# Side-chain replacements in a minibinder against a staphylococcal ACT domain-containing protein

The starting design was a 65-residue minibinder that rested its second and third helices against an ACT domain-containing protein from Staphylococcus. All structures and binding effects described here were computed, and none was measured.

Target sequence: MFLDKTETFVLNLDGLHKRGVRKRLTKLCRQIQFCDPFQFNIMKDNQQYALEINIPKRQLPYVISFLSFHNYVIYQIVTASEGIELLDSNHIMHSSKRFELNVDGMHDAFVKDKIIDIMTMLDNTEHITYTFTKHRIDVCCTPEVFSKLIYQLATHHVDVLSATYCPRVAVKRIS

Starting binder sequence: QSELMEYIKSLLEQIAEIQEENEGGEYGEEDEEEQELINIAFKLAMSLSPSEYREFMELMKKIRQ

This is the structural model for those sequences.
Amino acid sequence: MFLDKTETFVLNLDGLHKRGVRKRLTKLCRQIQFCDPFQFNIMKDNQQYALEINIPKRQLPYVISFLSFHNYVIYQIVTASEGIELLDSNHIMHSSKRFELNVDGMHDAFVKDKIIDIMTMLDNTEHITYTFTKHRIDVCCTPEVFSKLIYQLATHHVDVLSATYCPRVAVKRIS
Amino acid sequence: QSELMEYIKSLLEQIAEIQEENEGGEYGEEDEEEQELINIAFKLAMSLSPSEYREFMELMKKIRQ
């Protein structure tokens, strides 16, 4: 019996400080049948809740799509091994922030072109700016727009490896 | 259009019918039959081509609204 290698992802979702939201999320995740195995936990660290899942990375777009359909807003996707700080989803500031996307297949011009098309579509109605680096995409937008980007990437089968808050301002301004 | 996509569309029609039957109610709790059909649709959608999957997600967006 051989299963695809699983990885642990931590999804920073809006509203998990509310117990009713956590209960509904737990019920919903128990119903997921399209990932096998699907292992999840609503973790708490430093008074902040997040959804921890253990799945093969190729299943992540489907999980993102399913949660988004049920009106869960995803602000960040981090791997447990990265130790990346979560944005405080209990007190989301709606100003533009700097984010970082890591996407599988970034060397492929087709993948880059797809991302550019998605960014262009979002920029028609929202304000978003971005810069490609060697293996990453730096994105400036509000947390709300970033969550829409995560959703659009998932529905277009772009394999997001992580979607993290990168505090260019926070790095300059951390006391 | 594949036969799988046509079957998924029939599931979405059933979901829409359930939503119409629940019209005017305070729809704060999820209908168990509706949720089961949604879960089946997402499971089957994993076998769609990328273009079919995007079409599926557009249809689901309409159902959510």

From the binder's second helix, Phe42 lay against the target's Phe34, Ser65, Phe66 and Phe69, flanked by Ile38, Asn39, Lys43 and Met46, while Gln35 hydrogen-bonded to the target's His70. From the third helix, Tyr53 and Met57 met the target around Ser65 and Thr155, and Met60 and Arg64 rested on its Phe69. Each variant carried replacements in the binder and was compared with the baseline, the best design up to that point.

## 1. Positions 38, 42 and 60

The combination of I38Y, F42L and M60G scored below the baseline. No reliable pose emerged. Binder residues Ile38, Phe42 and Met60 had all touched the target's Phe69, so enlarging the first while shrinking the others may have spoiled the fit around that ring.

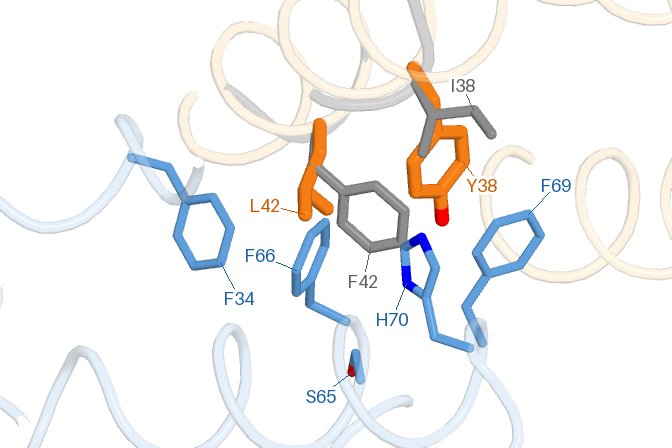
F42L and I38Y laid onto the earlier pose, with old side chains gray, new ones orange and target residues, including Phe34, Phe66 and Phe69, blue. Dashes in these pictures mark polar contacts in a single prediction; some don't hold up in repeat predictions, and the text doesn't count them.

## 2. Positions 46, 53, 54 and 60

With M46F, Y53W, R54Q and M60F, the modelled interaction became weaker. The variant could not be placed with confidence. Bulkier aromatics may have crowded the target's Phe34, Tyr62 and Phe69, and tryptophan lacked the hydroxyl through which the binder's Tyr53 could bond to the target's Ser65.

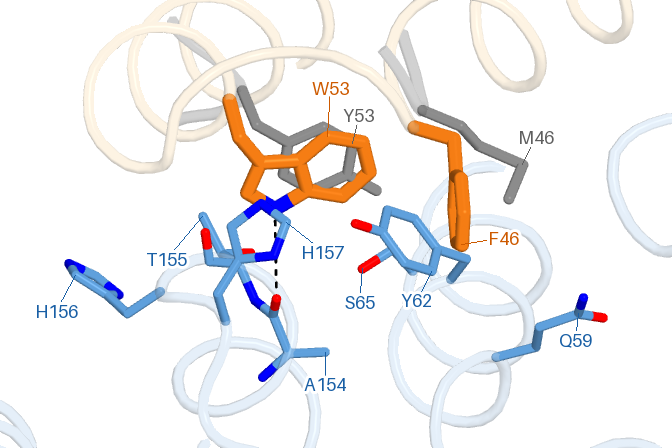
Y53W and M46F beside target residues Tyr62, Ser65, Thr155 and His157.

## 3. Positions 42, 43 and 60

F42Y, K43M and M60E together gave a poorer predicted binder. Its position on the target was uncertain. A hydroxyl at binder position 42 and a charge at 60 plausibly suited the target's phenylalanines less well than the original nonpolar groups.

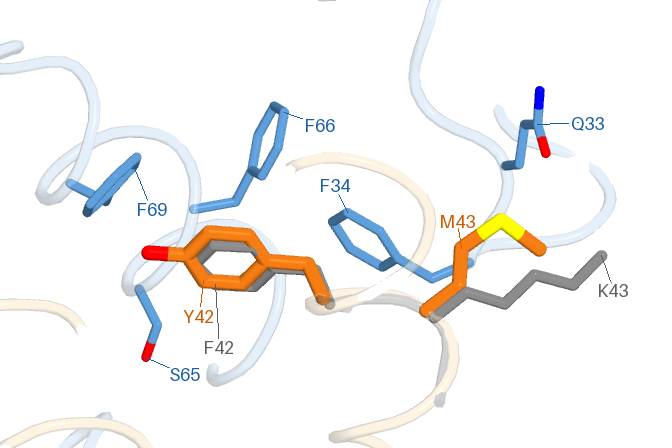
F42Y and K43M superimposed on the earlier pose, near target residues Phe34, Phe66 and Phe69.

## 4. Positions 42, 50 and 64

A variant carrying F42L, P50G and R64Y was expected to be a weaker binder. It had no dependable pose. Besides the ring of Phe42, the binder gave up Arg64, which had hydrogen-bonded to the backbone of the target's Ser68; either loss could have mattered.

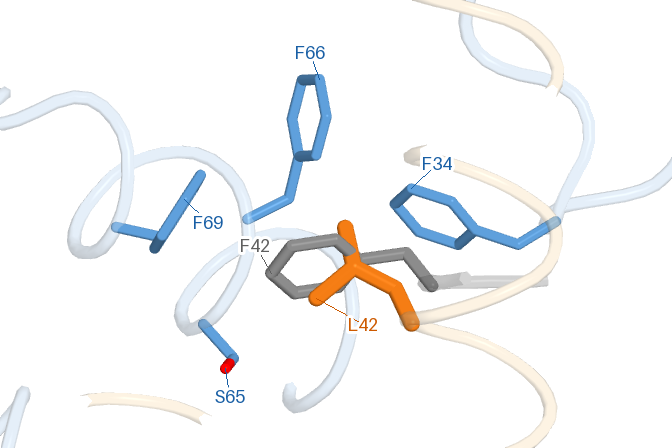
F42L with target residues Phe34, Ser65, Phe66 and Phe69.

## 5. Positions 42, 43, 54 and 64

Introducing F42E, K43R, R54W and R64K weakened the modelled interaction. The binding geometry was unresolved. The exchanges at 43 and 64 preserved charge, whereas Glu42 would have brought a carboxylate to the target's aromatic patch, a likely but here unisolated cost.

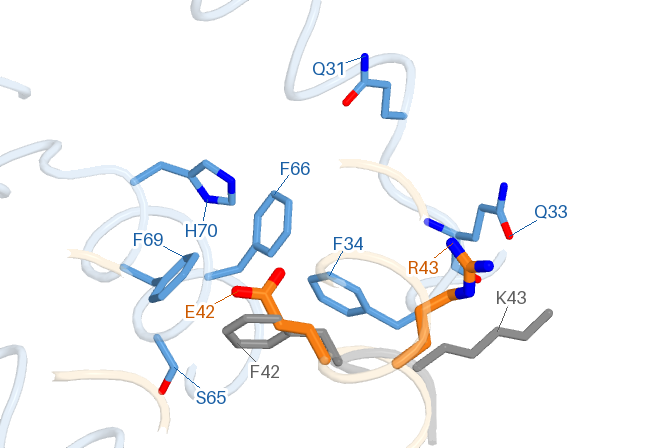
F42E and K43R overlaid on the earlier pose, beside target residues Phe34, Phe66 and Phe69.

## 6. Positions 39, 42, 50 and 54

The replacements N39Y, F42I, P50F and R54Y scored below the baseline. No trustworthy arrangement was obtained. The binder's Asn39 and Phe42 had shared the target's Phe66, and new rings at the margins may have failed to compensate for exchanging the central ring for branched isoleucine.

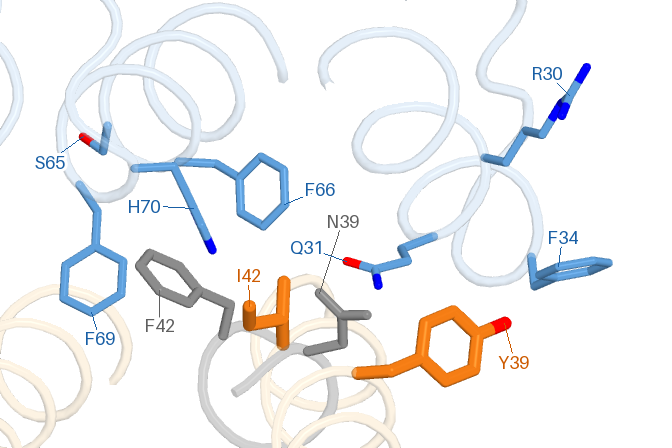
F42I and N39Y near target residues Gln31, Phe34, Phe66 and Phe69.

## 7. Positions 38, 42, 54 and 57

I38V, F42E, R54N and M57I produced a poorer predicted binder. Again the pose was in doubt. Charge returned to position 42, while shorter side chains at binder positions 38 and 57 may have reached less well toward the target's Phe69 and Tyr151, respectively.

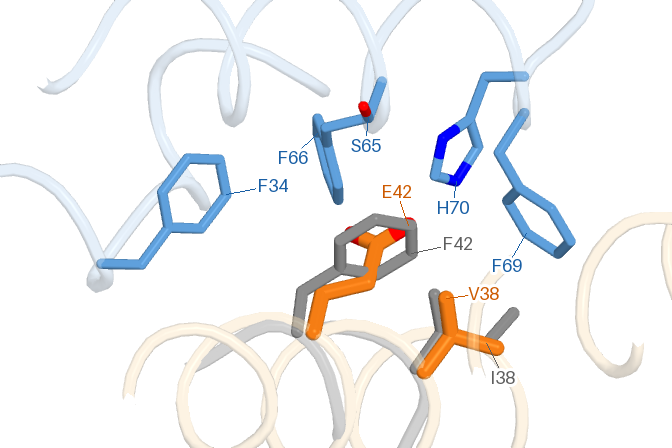
F42E and I38V placed on the earlier pose, with target residues Phe34, Phe66, Phe69 and His70.

## 8. Positions 35, 46 and 53

With Q35R, M46A and Y53F, the predicted binding was about unchanged, and the baseline was retained. The binder's Arg35 hydrogen-bonded to the target's Gln31 instead of His70, but approached the like-charged Lys27. Ala46 kept the target's Tyr62 and lost Phe34, as Lys43 also lost Phe34. Phe53 preserved the ring contacts without the hydrogen bond to the target's Ser65, and the binder's Asn39 gained a bond to Gln31. Gains and losses may have cancelled.

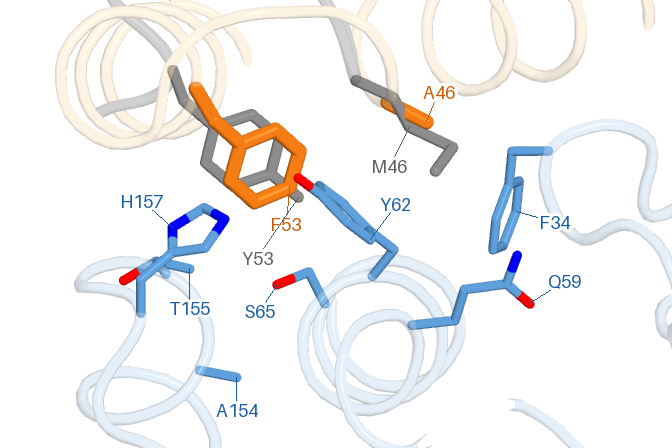
Y53F and M46A beside target residues Phe34, Tyr62, Ser65 and His157.

## 9. Positions 43, 53, 54 and 60

K43Q, Y53W, R54S and M60V made for a weaker modelled interaction. The complex was not confidently predicted. Tryptophan may have been too large for the site by the target's Tyr62 and Thr155, or valine too short to replace the binder's Met60 against Phe69.

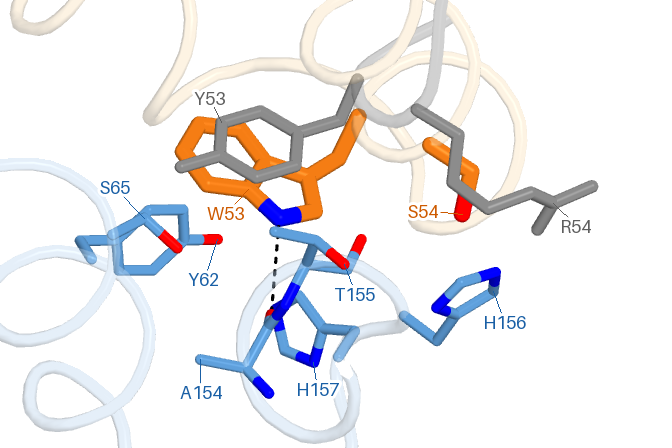
Y53W and R54S near target residues Tyr62, Thr155, His156 and His157.

## 10. Positions 30, 35 and 60

The variant with E30D, Q35G and M60F was expected to bind more weakly. It found no convincing placement. The binder's loop residue Glu30 had only grazed the target's His70, but glycine removed the side chain of Gln35, which had bonded to that histidine, and may have loosened the helix. Phe60 remained another possible cause.

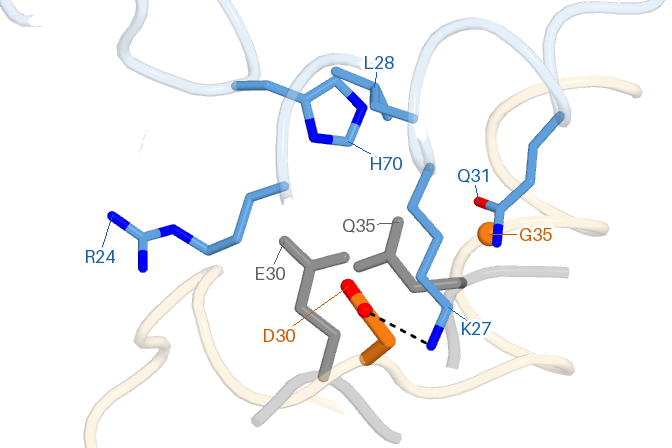
Q35G and E30D with target residues Lys27, Gln31 and His70.

## 11. Positions 43, 46, 53 and 64

Combining K43T, M46I, Y53L and R64T gave a design that scored below the baseline. Its pose was unreliable. Leucine removed the ring that had met the target's Tyr62 and His157, and the short threonines probably could not reach its Phe34 and Ser68 as lysine and arginine had.

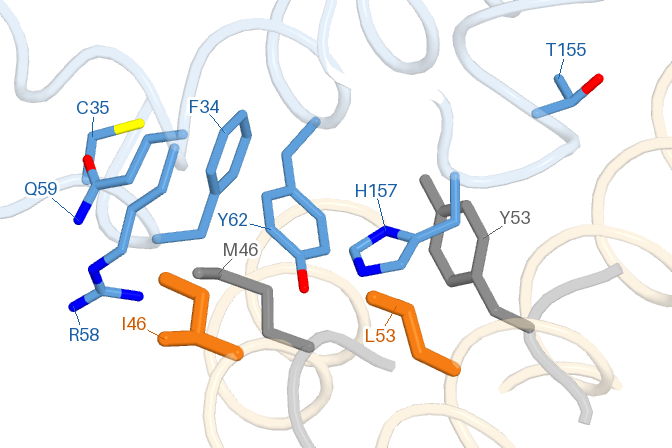
Y53L and M46I beside target residues Phe34, Tyr62, Thr155 and His157.

## 12. Position 64

R64K alone scored about level with the baseline and was not carried forward. Lysine kept the hydrogen bond to the target's Ser68 backbone and the contact with Phe69, and added a bond to Asn71. Either long, basic side chain appeared adequate here.

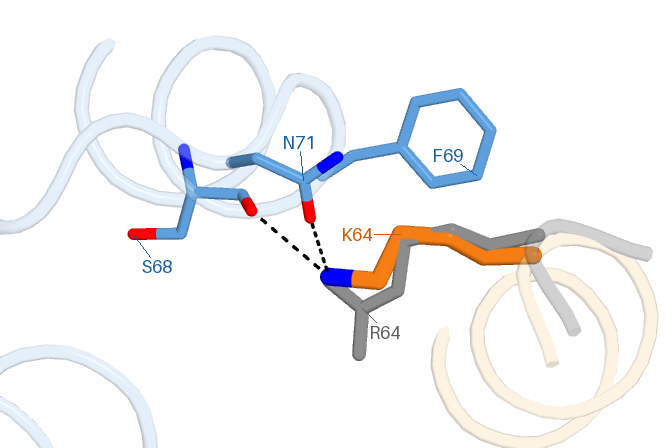
R64K with target residues Ser68, Phe69 and Asn71.

## 13. Positions 39, 50, 54 and 61

With N39T, P50Y, R54V and K61E, the modelled interaction became far stronger, and this variant became the baseline. The binder's Tyr50 lay against the target's His157, which proline had scarcely reached. Glu61 both rested on and hydrogen-bonded to the target's Tyr151, where lysine had made no lasting contact. Val54 maintained contact with the target's His156, while Thr39 only brushed its Gln31 and Phe66, and the binder's Gln35 gained a bond to Gln31. The added contacts along the third helix offered a plausible explanation, although no replacement was tested alone.

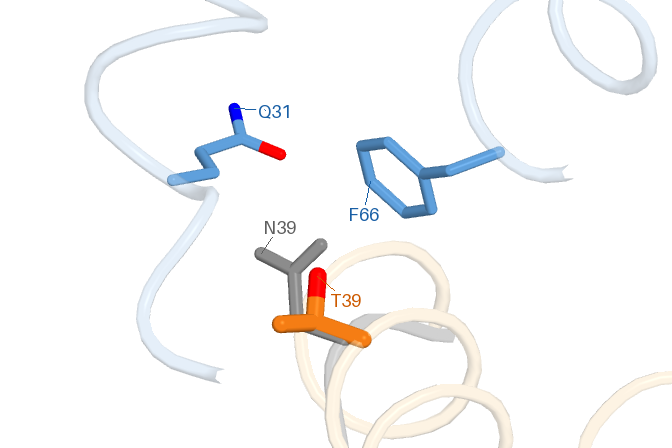
N39T beside target residues Gln31 and Phe66.

## 14. Position 46

M46V yielded a better predicted binder and was carried forward. Valine touched the target's Phe34 and Tyr62, just as methionine had. Nearby, the binder's Thr39 gained contact with the target's Gln33, while Lys43 lost Phe34. These small shifts did not clearly explain the improvement.

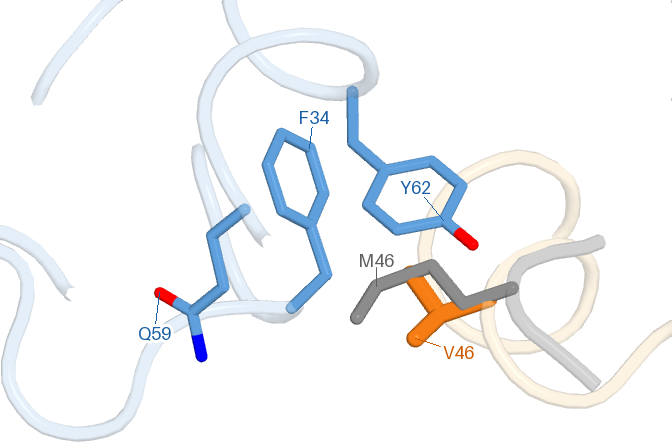
M46V with target residues Phe34, Gln59 and Tyr62.

## 15. Positions 46, 54 and 62

V46M, V54A and K62Q together scored above the baseline and replaced it. The restored Met46 met the target's Phe34 and Tyr62, and the binder's Lys43 regained Phe34. Thr39 exchanged its contact with the target's Gln33 for a hydrogen bond to Gln31. Ala54 only skimmed the target's Thr155 and His156, and binder position 62 had no stable contact before or after. Since valine had just outscored methionine, the reversal could not be assumed to be the source of the gain.

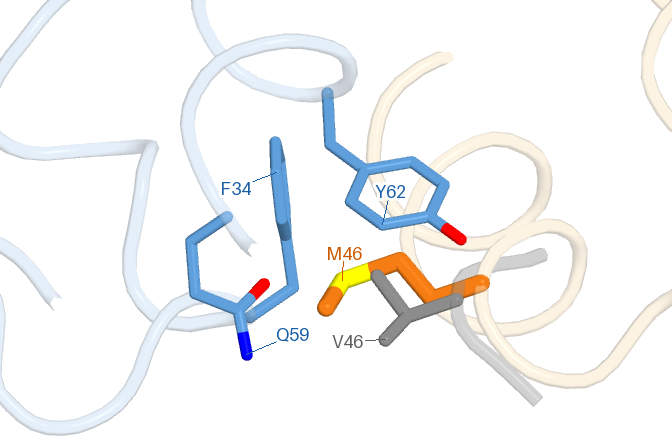
V46M with target residues Phe34, Gln59 and Tyr62.

## 16. Position 42

F42E on its own was expected to be a far weaker binder. No credible pose remained. Phenylalanine had nestled among the target's Phe34, Phe66 and Phe69, where glutamate would presumably have shed water without finding a compensating charge. This variant isolated a replacement previously seen only in combinations.

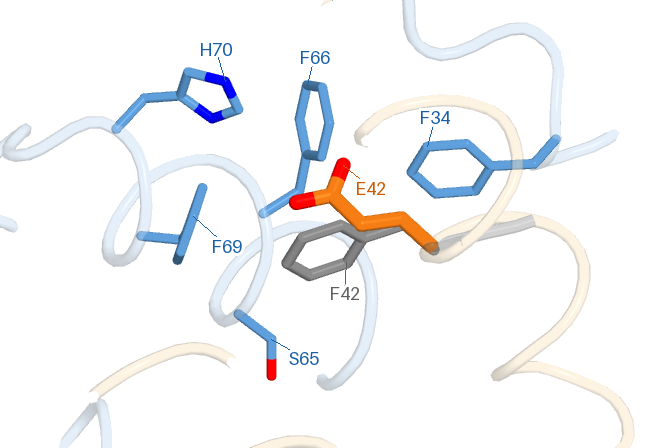
F42E laid onto the earlier pose, among target residues Phe34, Ser65, Phe66 and Phe69.

## 17. Positions 38, 43, 53 and 57

I38H, K43M, Y53F and M57L made the modelled interaction far weaker. The binder's placement became uncertain. Phe53 had been tolerated in variant 8, so suspicion fell more on polar histidine beside the target's Phe69, branched leucine near its Tyr151 and Thr155, or the change beside its Phe34.

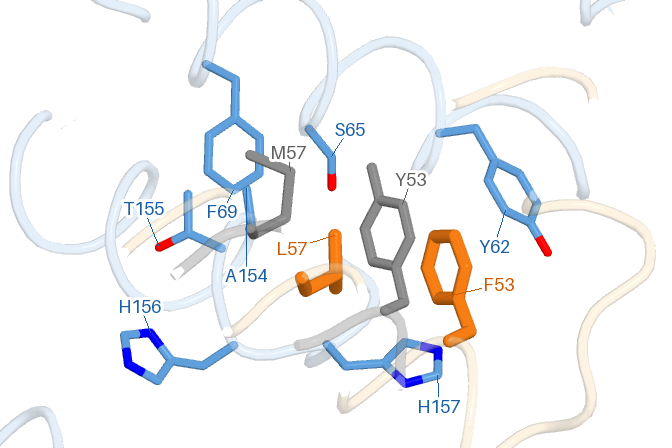
Y53F and M57L near target residues Tyr62, Ser65, Thr155 and His157.

## 18. Positions 35, 42, 60 and 64

The set Q35S, F42M, M60F and R64D scored far below the baseline. No pose could be assigned with confidence. The binder lost its central ring, and serine and aspartate were probably too short to preserve the bonds from Gln35 to the target's Gln31 and His70, and from Arg64 to its Asn71.

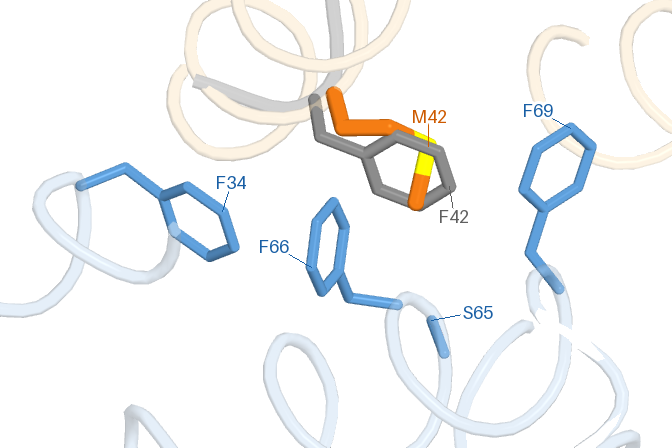
F42M superimposed on the earlier pose, with target residues Phe34, Ser65, Phe66 and Phe69.

## The final design and the target's preferences

Variant 15 was the best overall, a far better predicted binder than the starting design, with a confidently modelled interface. It differed from the start by N39T, P50Y, R54A, K61E and K62Q.

Final binder sequence: QSELMEYIKSLLEQIAEIQEENEGGEYGEEDEEEQELITIAFKLAMSLSYSEYAEFMELMEQIRQ

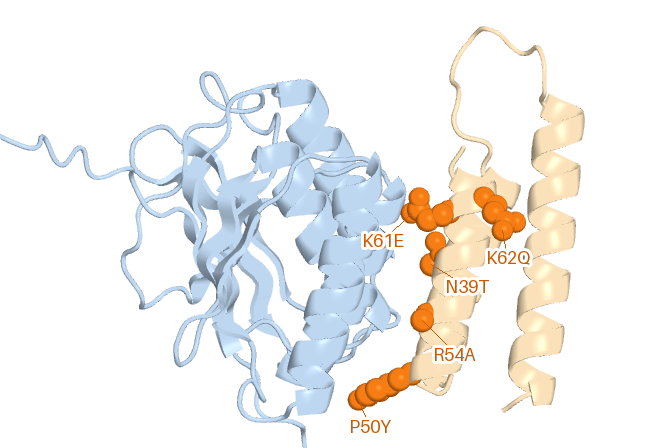
The final complex, with the target pale blue, the binder pale orange and side chains differing from the start shown as orange spheres.

The predictions favored a nonpolar center, with the binder's Phe42 against the target's Phe34, Phe66 and Phe69, supported by Ile38 and Met60. Methionine or valine served at position 46. Along the third helix, they favored a tyrosine or possibly phenylalanine at 53 and methionine at 57, with Tyr50 and Glu61 extending the interface to the target's His157 and Tyr151, although these last two were only introduced jointly with other replacements.

At the edges, the favored designs used Gln35 and Thr39 to hydrogen-bond to the target's Gln31, with Gln35 also reaching His70, and kept Lys43 beside its Phe34. Arginine or lysine suited binder position 64, while a small residue sufficed at 54. The clearest thing to avoid was an acidic side chain at 42. Every variant that replaced Phe42, Ile38, Met57 or Met60, or put tryptophan or leucine at 53, was also predicted to bind more weakly, but apart from F42E these changes came only in combinations, leaving their individual costs uncertain.